Student: The target is an acetyltransferase family protein from Carnobacterium. What is its binding site like?

Tutor: It spans helices, loops and a few strand positions, mixing charged side chains with hydrophobic patches.

Student: Here is the target: MQKEFRKMVYNDLPAIKKYKEEFIKSEENMDGTGGLSAAVNIEEWFCRSVENENENSISDKLVPAIQYIYIDHSTNKIIGMLQLRLKLNQYLTSIGGHIGYSINPTERKKGYGKQMLKQALIEAKKQGLEKVLLTCDSDNQGSRKIIESNRGILEETIFNEERAKTINRYWIYLE

And the starting minibinder, 63 residues long: MEDEIVKKYVDKFSKFLKENEFTGSLSAKAELLVEIMDDRGFPLKQTKIAVEIFTEEVKKANQ

Folding the sequences together gives this model.
């Protein structure tokens, strides 16, 4: 009701900047944000993200992707950000998947990850996807619960040598 | 030690850019590097170091 999952728009940039600042304070990575932590000019980051929605605009990106936000209108605070990748390249097929996302450090453990993923699956179906690949570290109980609660089916567990962690690969079949 | 792991990643990324003939500003490439590292689960400390190394290498190549 007061929370909305949608594509970001230009006027969201002040709230997006505050979202970035929370992750910098917490010293955590910002999955699902198209490299927002490295953005020197947030307006340029925004424009590049919008351009990357279409294949004909992929001059600096590998696959087309859409940048979403999950926003609480009562506080004008972004609860989470999610990137939906419309295609899989070789890396995304093995580890990255269709969806990367993050939850504001101040908004965790409130069920928002599950809610946001549910909304993203509706959007993925609208984009013409029949199934989406998601991955998480095998020991990440929060991410596993979010994916499994959204009907994720574990396909495979693989070893990620780069971080010395096992990765669970899930498919969610869209209805 | 962390710098060594991160340096290997930056080298891999630079090779990737060349092999795929990526064009774009330094900012666009830095954003892509961080996007890839975030997706692979690297912590913010390492992605910051990666951007510093990558940026310095581009500056040296332009000298």
């Amino acid at each position: 009701m007061q929370k909305e999952f949608r594509k970001m728009v230009y006027n969201d940039l002040p709230a997006i900047k505050k979202y970035k600042e929370e992750f910098i304070k917490s010293e955590e990575n910002m999955d699902g944000t198209g490299g927002l932590s490295a953005a020197v000019n947030i307006e340029e980051w925004f424009c590049r993200s919008v351009e990357n929605e279409n294949e004909n605009s992929i001059s600096d990106k590998l696959v087309p992707a859409i940048q979403y936000i999950y926003i609480d209108h009562s506080t004008n605070k972004i609860i989470g950000m999610l990137q939906l990748r419309l295609k899989l390249n070789q890396y995304l097929t093995s580890i990255g998947g269709h969806i990367g996302y993050s939850i504001n450090p101040t908004e965790r453990k409130k069920g928002y990850g599950k809610q946001m993923l549910k909304q993203a699956l509706i959007e993925a179906k609208k984009q013409g996807l029949e199934k989406v690949l998601l991955t998480c570290d095998s020991d990440n109980q929060g991410s596993r619960k979010i994916i499994e609660s959204n009907r994720g089916i574990l396909e495979e567990t693989i070893f990620n040598e780069e971080r010395a962690k096992t990765i669970n690969r899930y498919w969610i079949y869209l209805e | 030690m962390e710098d060594e792991i991160v340096k290997k990643y930056v080298d891999k990324f630079s090779k990737f850019l060349k092999e795929n003939e990526f064009t774009g500003s330094l900012s666009a490439k830095a954003e892509l590097l961080v996007e890839i590292m975030d997706d692979r689960g690297f912590p913010l400390k390492q992605t910051k170091i990666a951007v510093e190394i990558f940026t310095e290498e581009v500056k040296k190549a332009n000298q």

Tutor: None of these binders has been made or assayed; all structures and outcomes are predictions.

Student: The first step is Arg40Tyr, in the binder's second helix. The arginine touches target Tyr91, forms a salt bridge with Glu162 and has a backbone hydrogen bond to Arg163. What happens?

Tutor: It scores above the start and becomes the baseline, the design that subsequent edits build on. Tyrosine lies against target Tyr91, Ile95 and Glu162, with backbone bonds to Asn160 and Arg163. This partly hydrophobic patch may prefer an uncharged side chain with a hydroxyl.

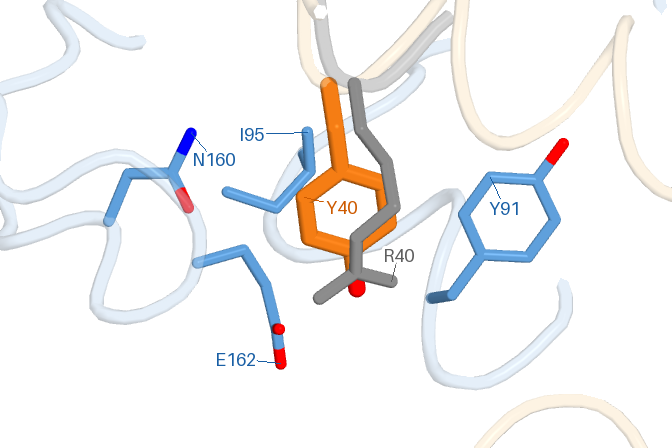
Arg40Tyr, with the old side chain gray, the new one orange, and target Tyr91, Ile95, Asn160 and Glu162 blue. Here and below, any dashes link polar atoms that lie close in one sampled model; the text follows the consensus of the predictions, so the two can differ.

Student: What about Ile36Val, in the same helix? The isoleucine rests on target Tyr91.

Tutor: It scores level with the baseline, so isoleucine stays. Valine still reaches Tyr91, suggesting that the extra carbon matters little.

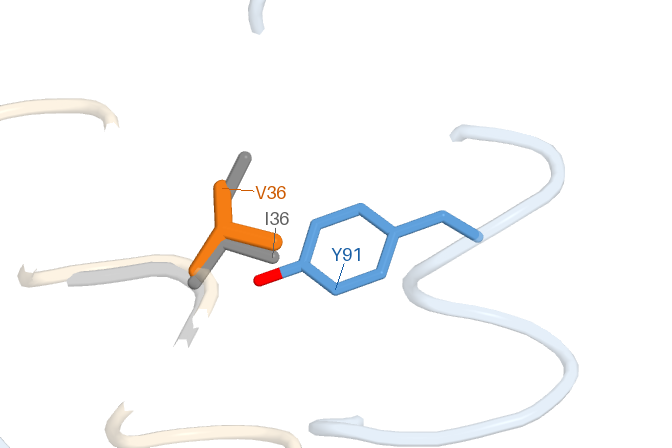
Ile36Val beside target Tyr91.

Student: In the first helix, binder Tyr9 leans on target Glu162. How does Tyr9His do?

Tutor: About the same, and it is not kept. Histidine hydrogen-bonds to Glu162, but binder Asp39 loses its bond to target Tyr91, among other shifts that may cancel out.

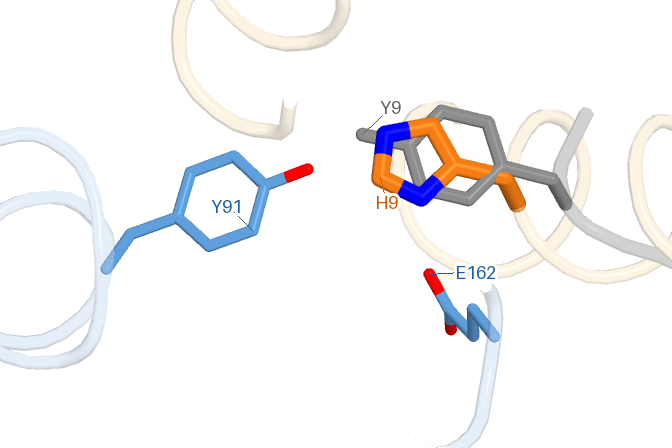
Tyr9His with target Tyr91 and Glu162.

Student: And Tyr40Leu, replacing the ring that meets target Tyr91, Ile95 and Glu162?

Tutor: That scores below the baseline, so tyrosine remains. Leucine holds on to Tyr91 and Ile95 but loses Glu162 and the backbone bond to target Asn160. Hydrophobic contact alone seems insufficient.

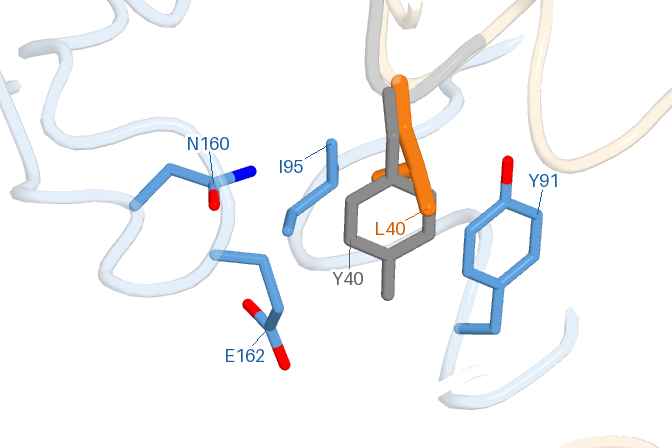
Tyr40Leu with target Tyr91, Ile95, Asn160 and Glu162.

Student: What if Tyr40Thr puts a small polar residue at that same patch?

Tutor: It ties with the baseline, which keeps tyrosine. Threonine retains only the backbone bond to target Arg163, so lost contacts alone cannot explain leucine's result. The hydroxyl may matter, or binder Glu35 may compensate through new links to target Lys61 and Gln83.

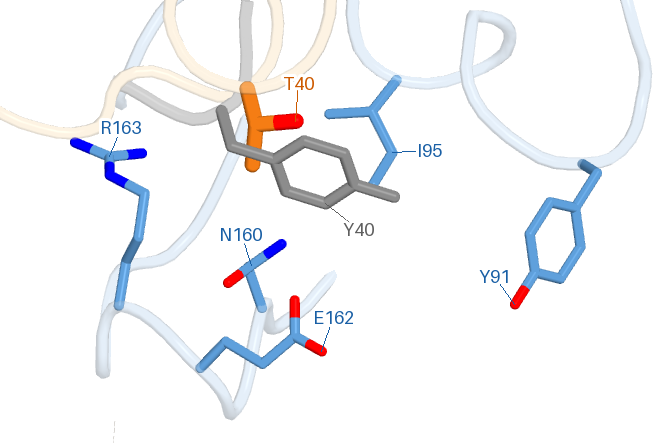
Tyr40Thr with target Tyr91, Ile95, Asn160, Glu162 and Arg163.

Student: Next is Lys12Leu + Ala30Tyr + Tyr40Asn + Leu44Lys, across all three helices. Binder Lys12 pairs with target Glu162, Ala30 grazes target Ala38, Tyr40 covers its patch, and Leu44 lies against target Glu27 and Glu28.

Tutor: This scores far below the baseline and is dropped. The binder cannot be placed reliably, so there are no new contacts to read. Losing a salt bridge or crowding position 30 could contribute, but no single edit can be blamed.

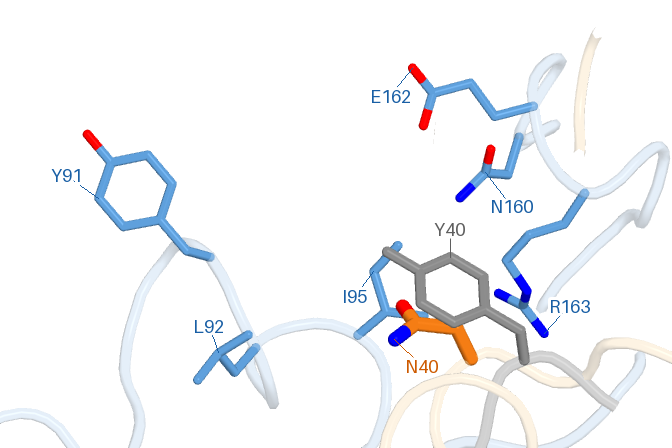
Tyr40Asn, one of the combined edits, with target Tyr91, Leu92, Ile95, Asn160, Glu162 and Arg163.

Student: How about Pro43Thr, in a binder loop that just brushes target Asn29?

Tutor: There is no real change, and proline stays. Threonine is equally peripheral to Asn29, which probably leaves it little to offer.

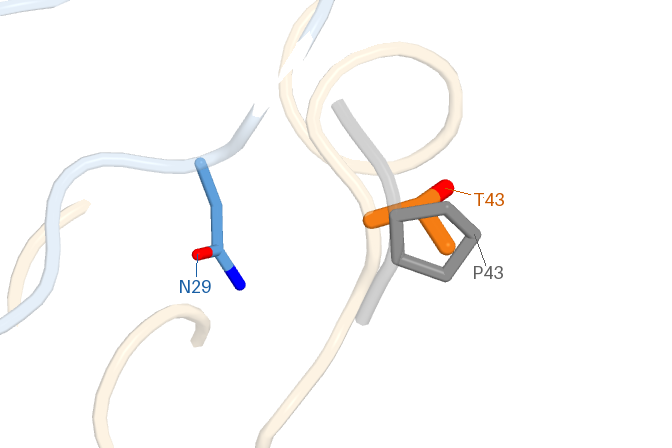
Pro43Thr near target Asn29.

Student: Val34Ala trims a second-helix residue that sits against target Gly35 and Ala38. Where does it land?

Tutor: Above the baseline, and it is carried forward. Alanine touches only Gly35, while binder Val51 now reaches target Ala38 and binder Asp38 gains a backbone bond to target Asn29. A smaller side chain may let the helices settle closer to the target, and alanine also favors helix formation.

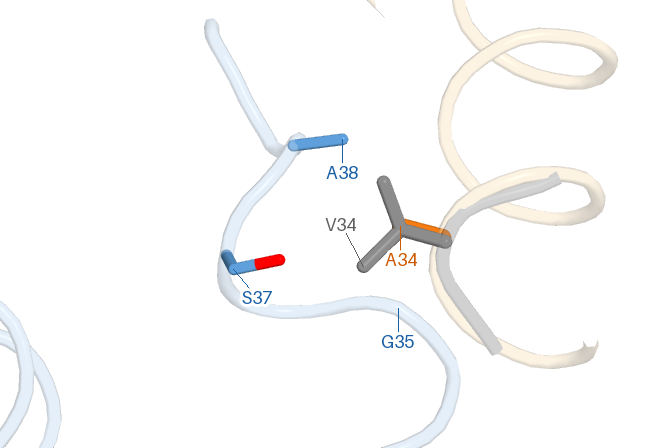
Val34Ala with target Gly35, Ser37 and Ala38.

Student: And Glu2Asp, near the binder's amino terminus, where glutamate has no lasting target contact?

Tutor: It scores alike and is left out. Aspartate carries the same charge and finds no steady partner either.

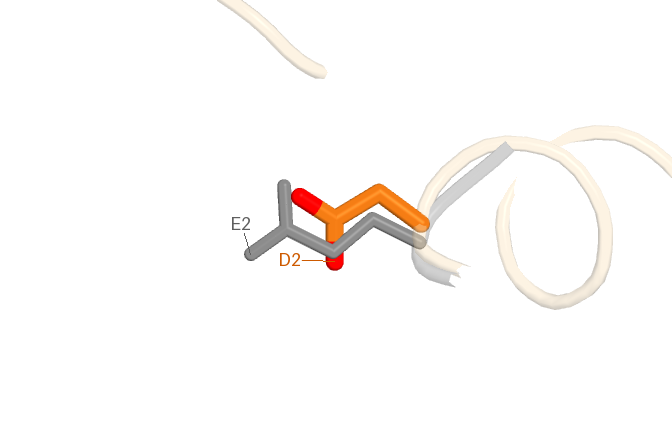
Glu2Asp, with no target residue near enough to draw.

Student: Binder Ser27, in the second helix, skims target Glu44 and Arg48. What does Ser27Asn do?

Tutor: It matches the baseline, so serine stays. Asparagine hydrogen-bonds to Glu44, but that may merely replace bonds to water.

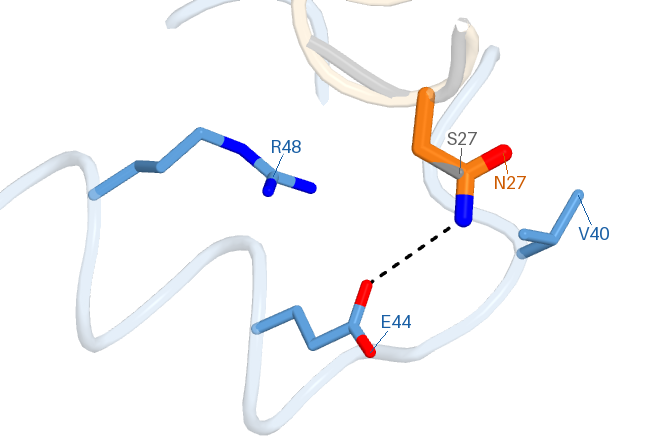
Ser27Asn with target Val40, Glu44 and Arg48.

Student: Further along that helix comes Asp38Ser. The aspartate touches target Asn29, Met30 and Asp31, with a backbone bond to Asn29.

Tutor: The result is level, and the baseline is unchanged. Serine hydrogen-bonds to both the backbone and side chain of Asp31, and binder Thr47 bonds to target Asn29. Removing an acid beside another acid looks favorable, yet those contacts bring no clear gain.

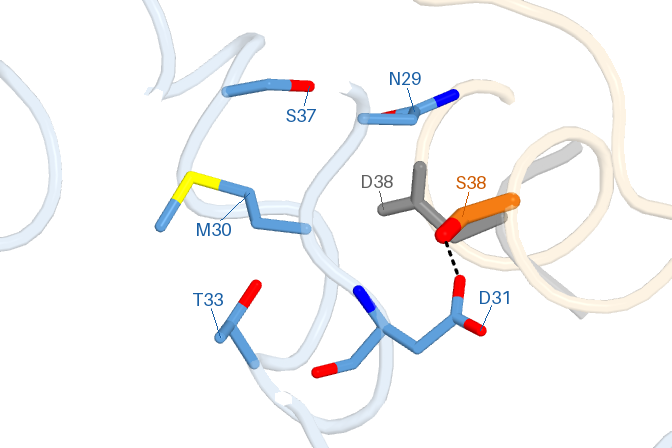
Asp38Ser with target Asn29, Met30, Asp31, Thr33 and Ser37.

Student: What about Ser27Trp, putting a large ring where serine hardly reaches target Glu44 and Arg48?

Tutor: It scores neither above nor below the baseline and is set aside. Tryptophan finds target Val40, perhaps too small a contact to matter.

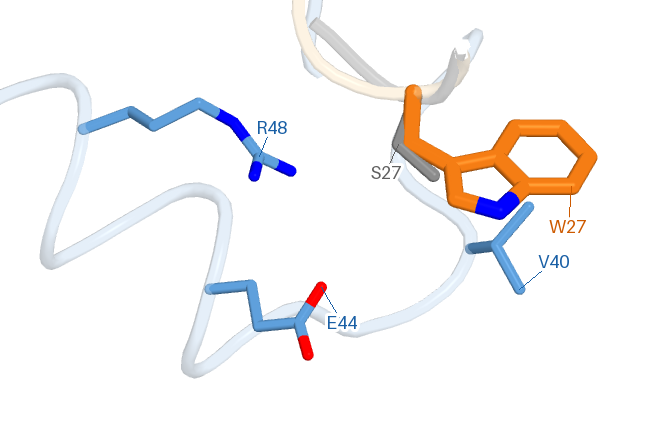
Ser27Trp with target Val40, Glu44 and Arg48.

Student: Now Tyr9Met + Asn20Ile + Phe22Tyr + Asp38Ser. In the binder's first helix, Tyr9 touches target Glu162 and Asn20 touches target Lys61. Binder Phe22, in the following loop, meets target Leu62, and Asp38 lies along target Asn29, Met30 and Asp31.

Tutor: Together they score above the baseline, and all four are kept. Met9 and Tyr22 preserve their predecessors' contacts, Ile20 reaches both Lys61 and Leu62, and Ser38 again bonds to Asp31. Extra hydrophobic cover on Leu62 may combine with less repulsion near Asp31. Asp38Ser alone makes no clear difference, and the others are not isolated, so the credit belongs to the set.

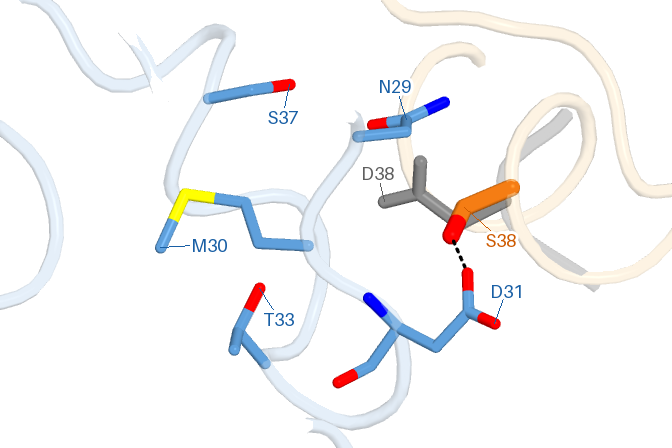
Asp38Ser, one of the combined edits, with target Asn29, Met30, Asp31, Thr33 and Ser37.

Student: How does Ser27Asn fare on this baseline, where serine still grazes target Glu44 and Arg48?

Tutor: It ties again and is not adopted. Here asparagine only brushes target Val40, Glu44 and Arg48, so its earlier hydrogen bond looks incidental.

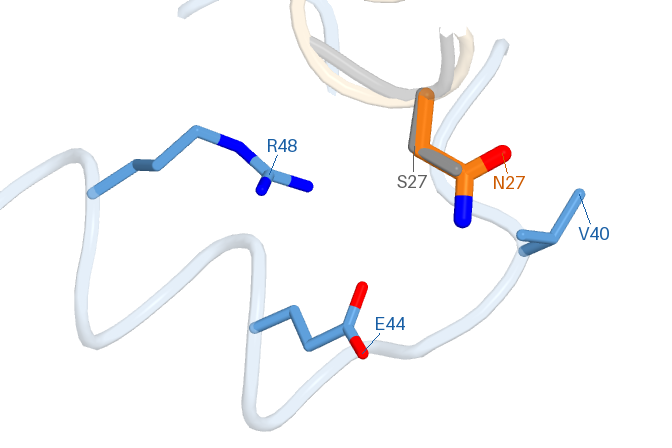
Ser27Asn beside target Val40, Glu44 and Arg48.

Student: And Ile49Tyr, in the third helix, where isoleucine has no consistent target partner?

Tutor: It scores much the same, so isoleucine stays. Tyrosine also fails to engage the target, which likely explains the tie.

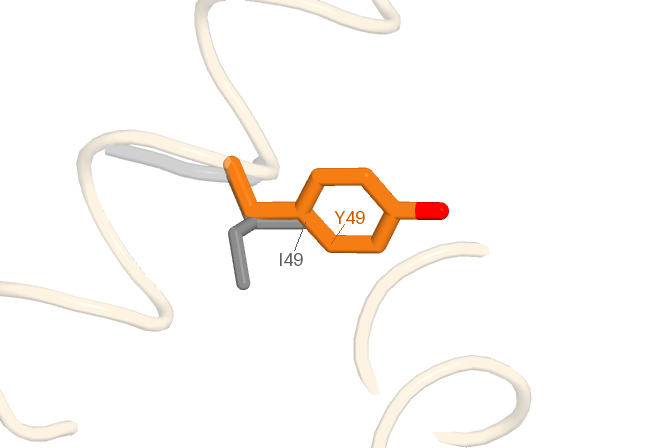
Ile49Tyr, with no target residue near enough to draw.

Student: In that helix, binder Thr47 hydrogen-bonds to target Asn29. What follows from Thr47Ile?

Tutor: It comes out even, and threonine is retained. Isoleucine rests against Asn29, and binder Ser38 gains a bond to that residue, possibly offsetting the losses. These include binder Phe42's backbone bond to Asn29 and binder Glu35's salt bridge with target Arg85.

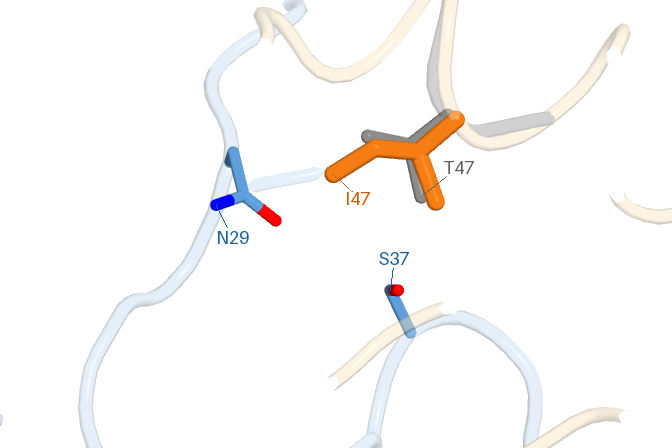
Thr47Ile with target Asn29 and Ser37.

Student: Which design is best overall?

Tutor: The one carrying Tyr9Met + Asn20Ile + Phe22Tyr + Val34Ala + Asp38Ser + Arg40Tyr. It scores far above the start, and its interface is predicted with confidence. Its sequence is: MEDEIVKKMVDKFSKFLKEIEYTGSLSAKAELLAEIMSDYGFPLKQTKIAVEIFTEEVKKANQ

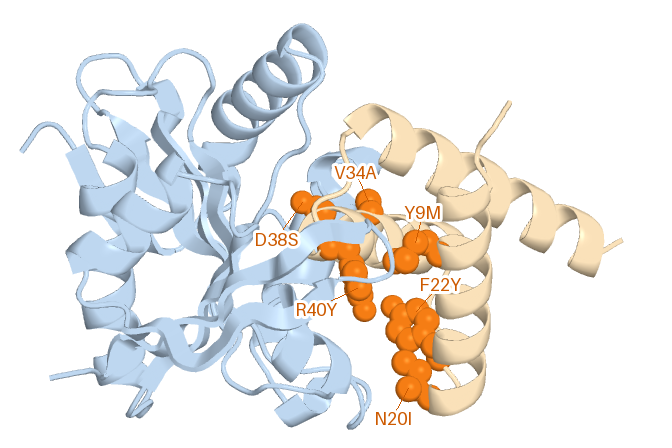
The final complex, with the target pale blue, the binder pale orange and side chains that differ from the start as orange spheres.

Student: So what does this target want from a binder?

Tutor: The predictions favor an interface centered on the binder's second helix: small Ala34, neutral Ser38 bonding to target Asp31, and Tyr40 against target Tyr91, Ile95 and Glu162, though threonine does comparably there. The helix's acids, never varied, meet target arginines: Glu31 pairs with Arg48, and Glu35 and Asp39 with Arg85.

On the flanks, binder Phe16, Ile20 and Tyr22 give target Leu62 hydrophobic cover, binder Met9 and Lys12 meet target Glu162, and binder Phe42, Leu44 and Thr47 gather around target Asn29. The edits at binder positions 2, 27, 43 and 49 offer little. The predictions argue against arginine or leucine at 40, valine at 34, and the combination Lys12Leu + Ala30Tyr + Tyr40Asn + Leu44Lys.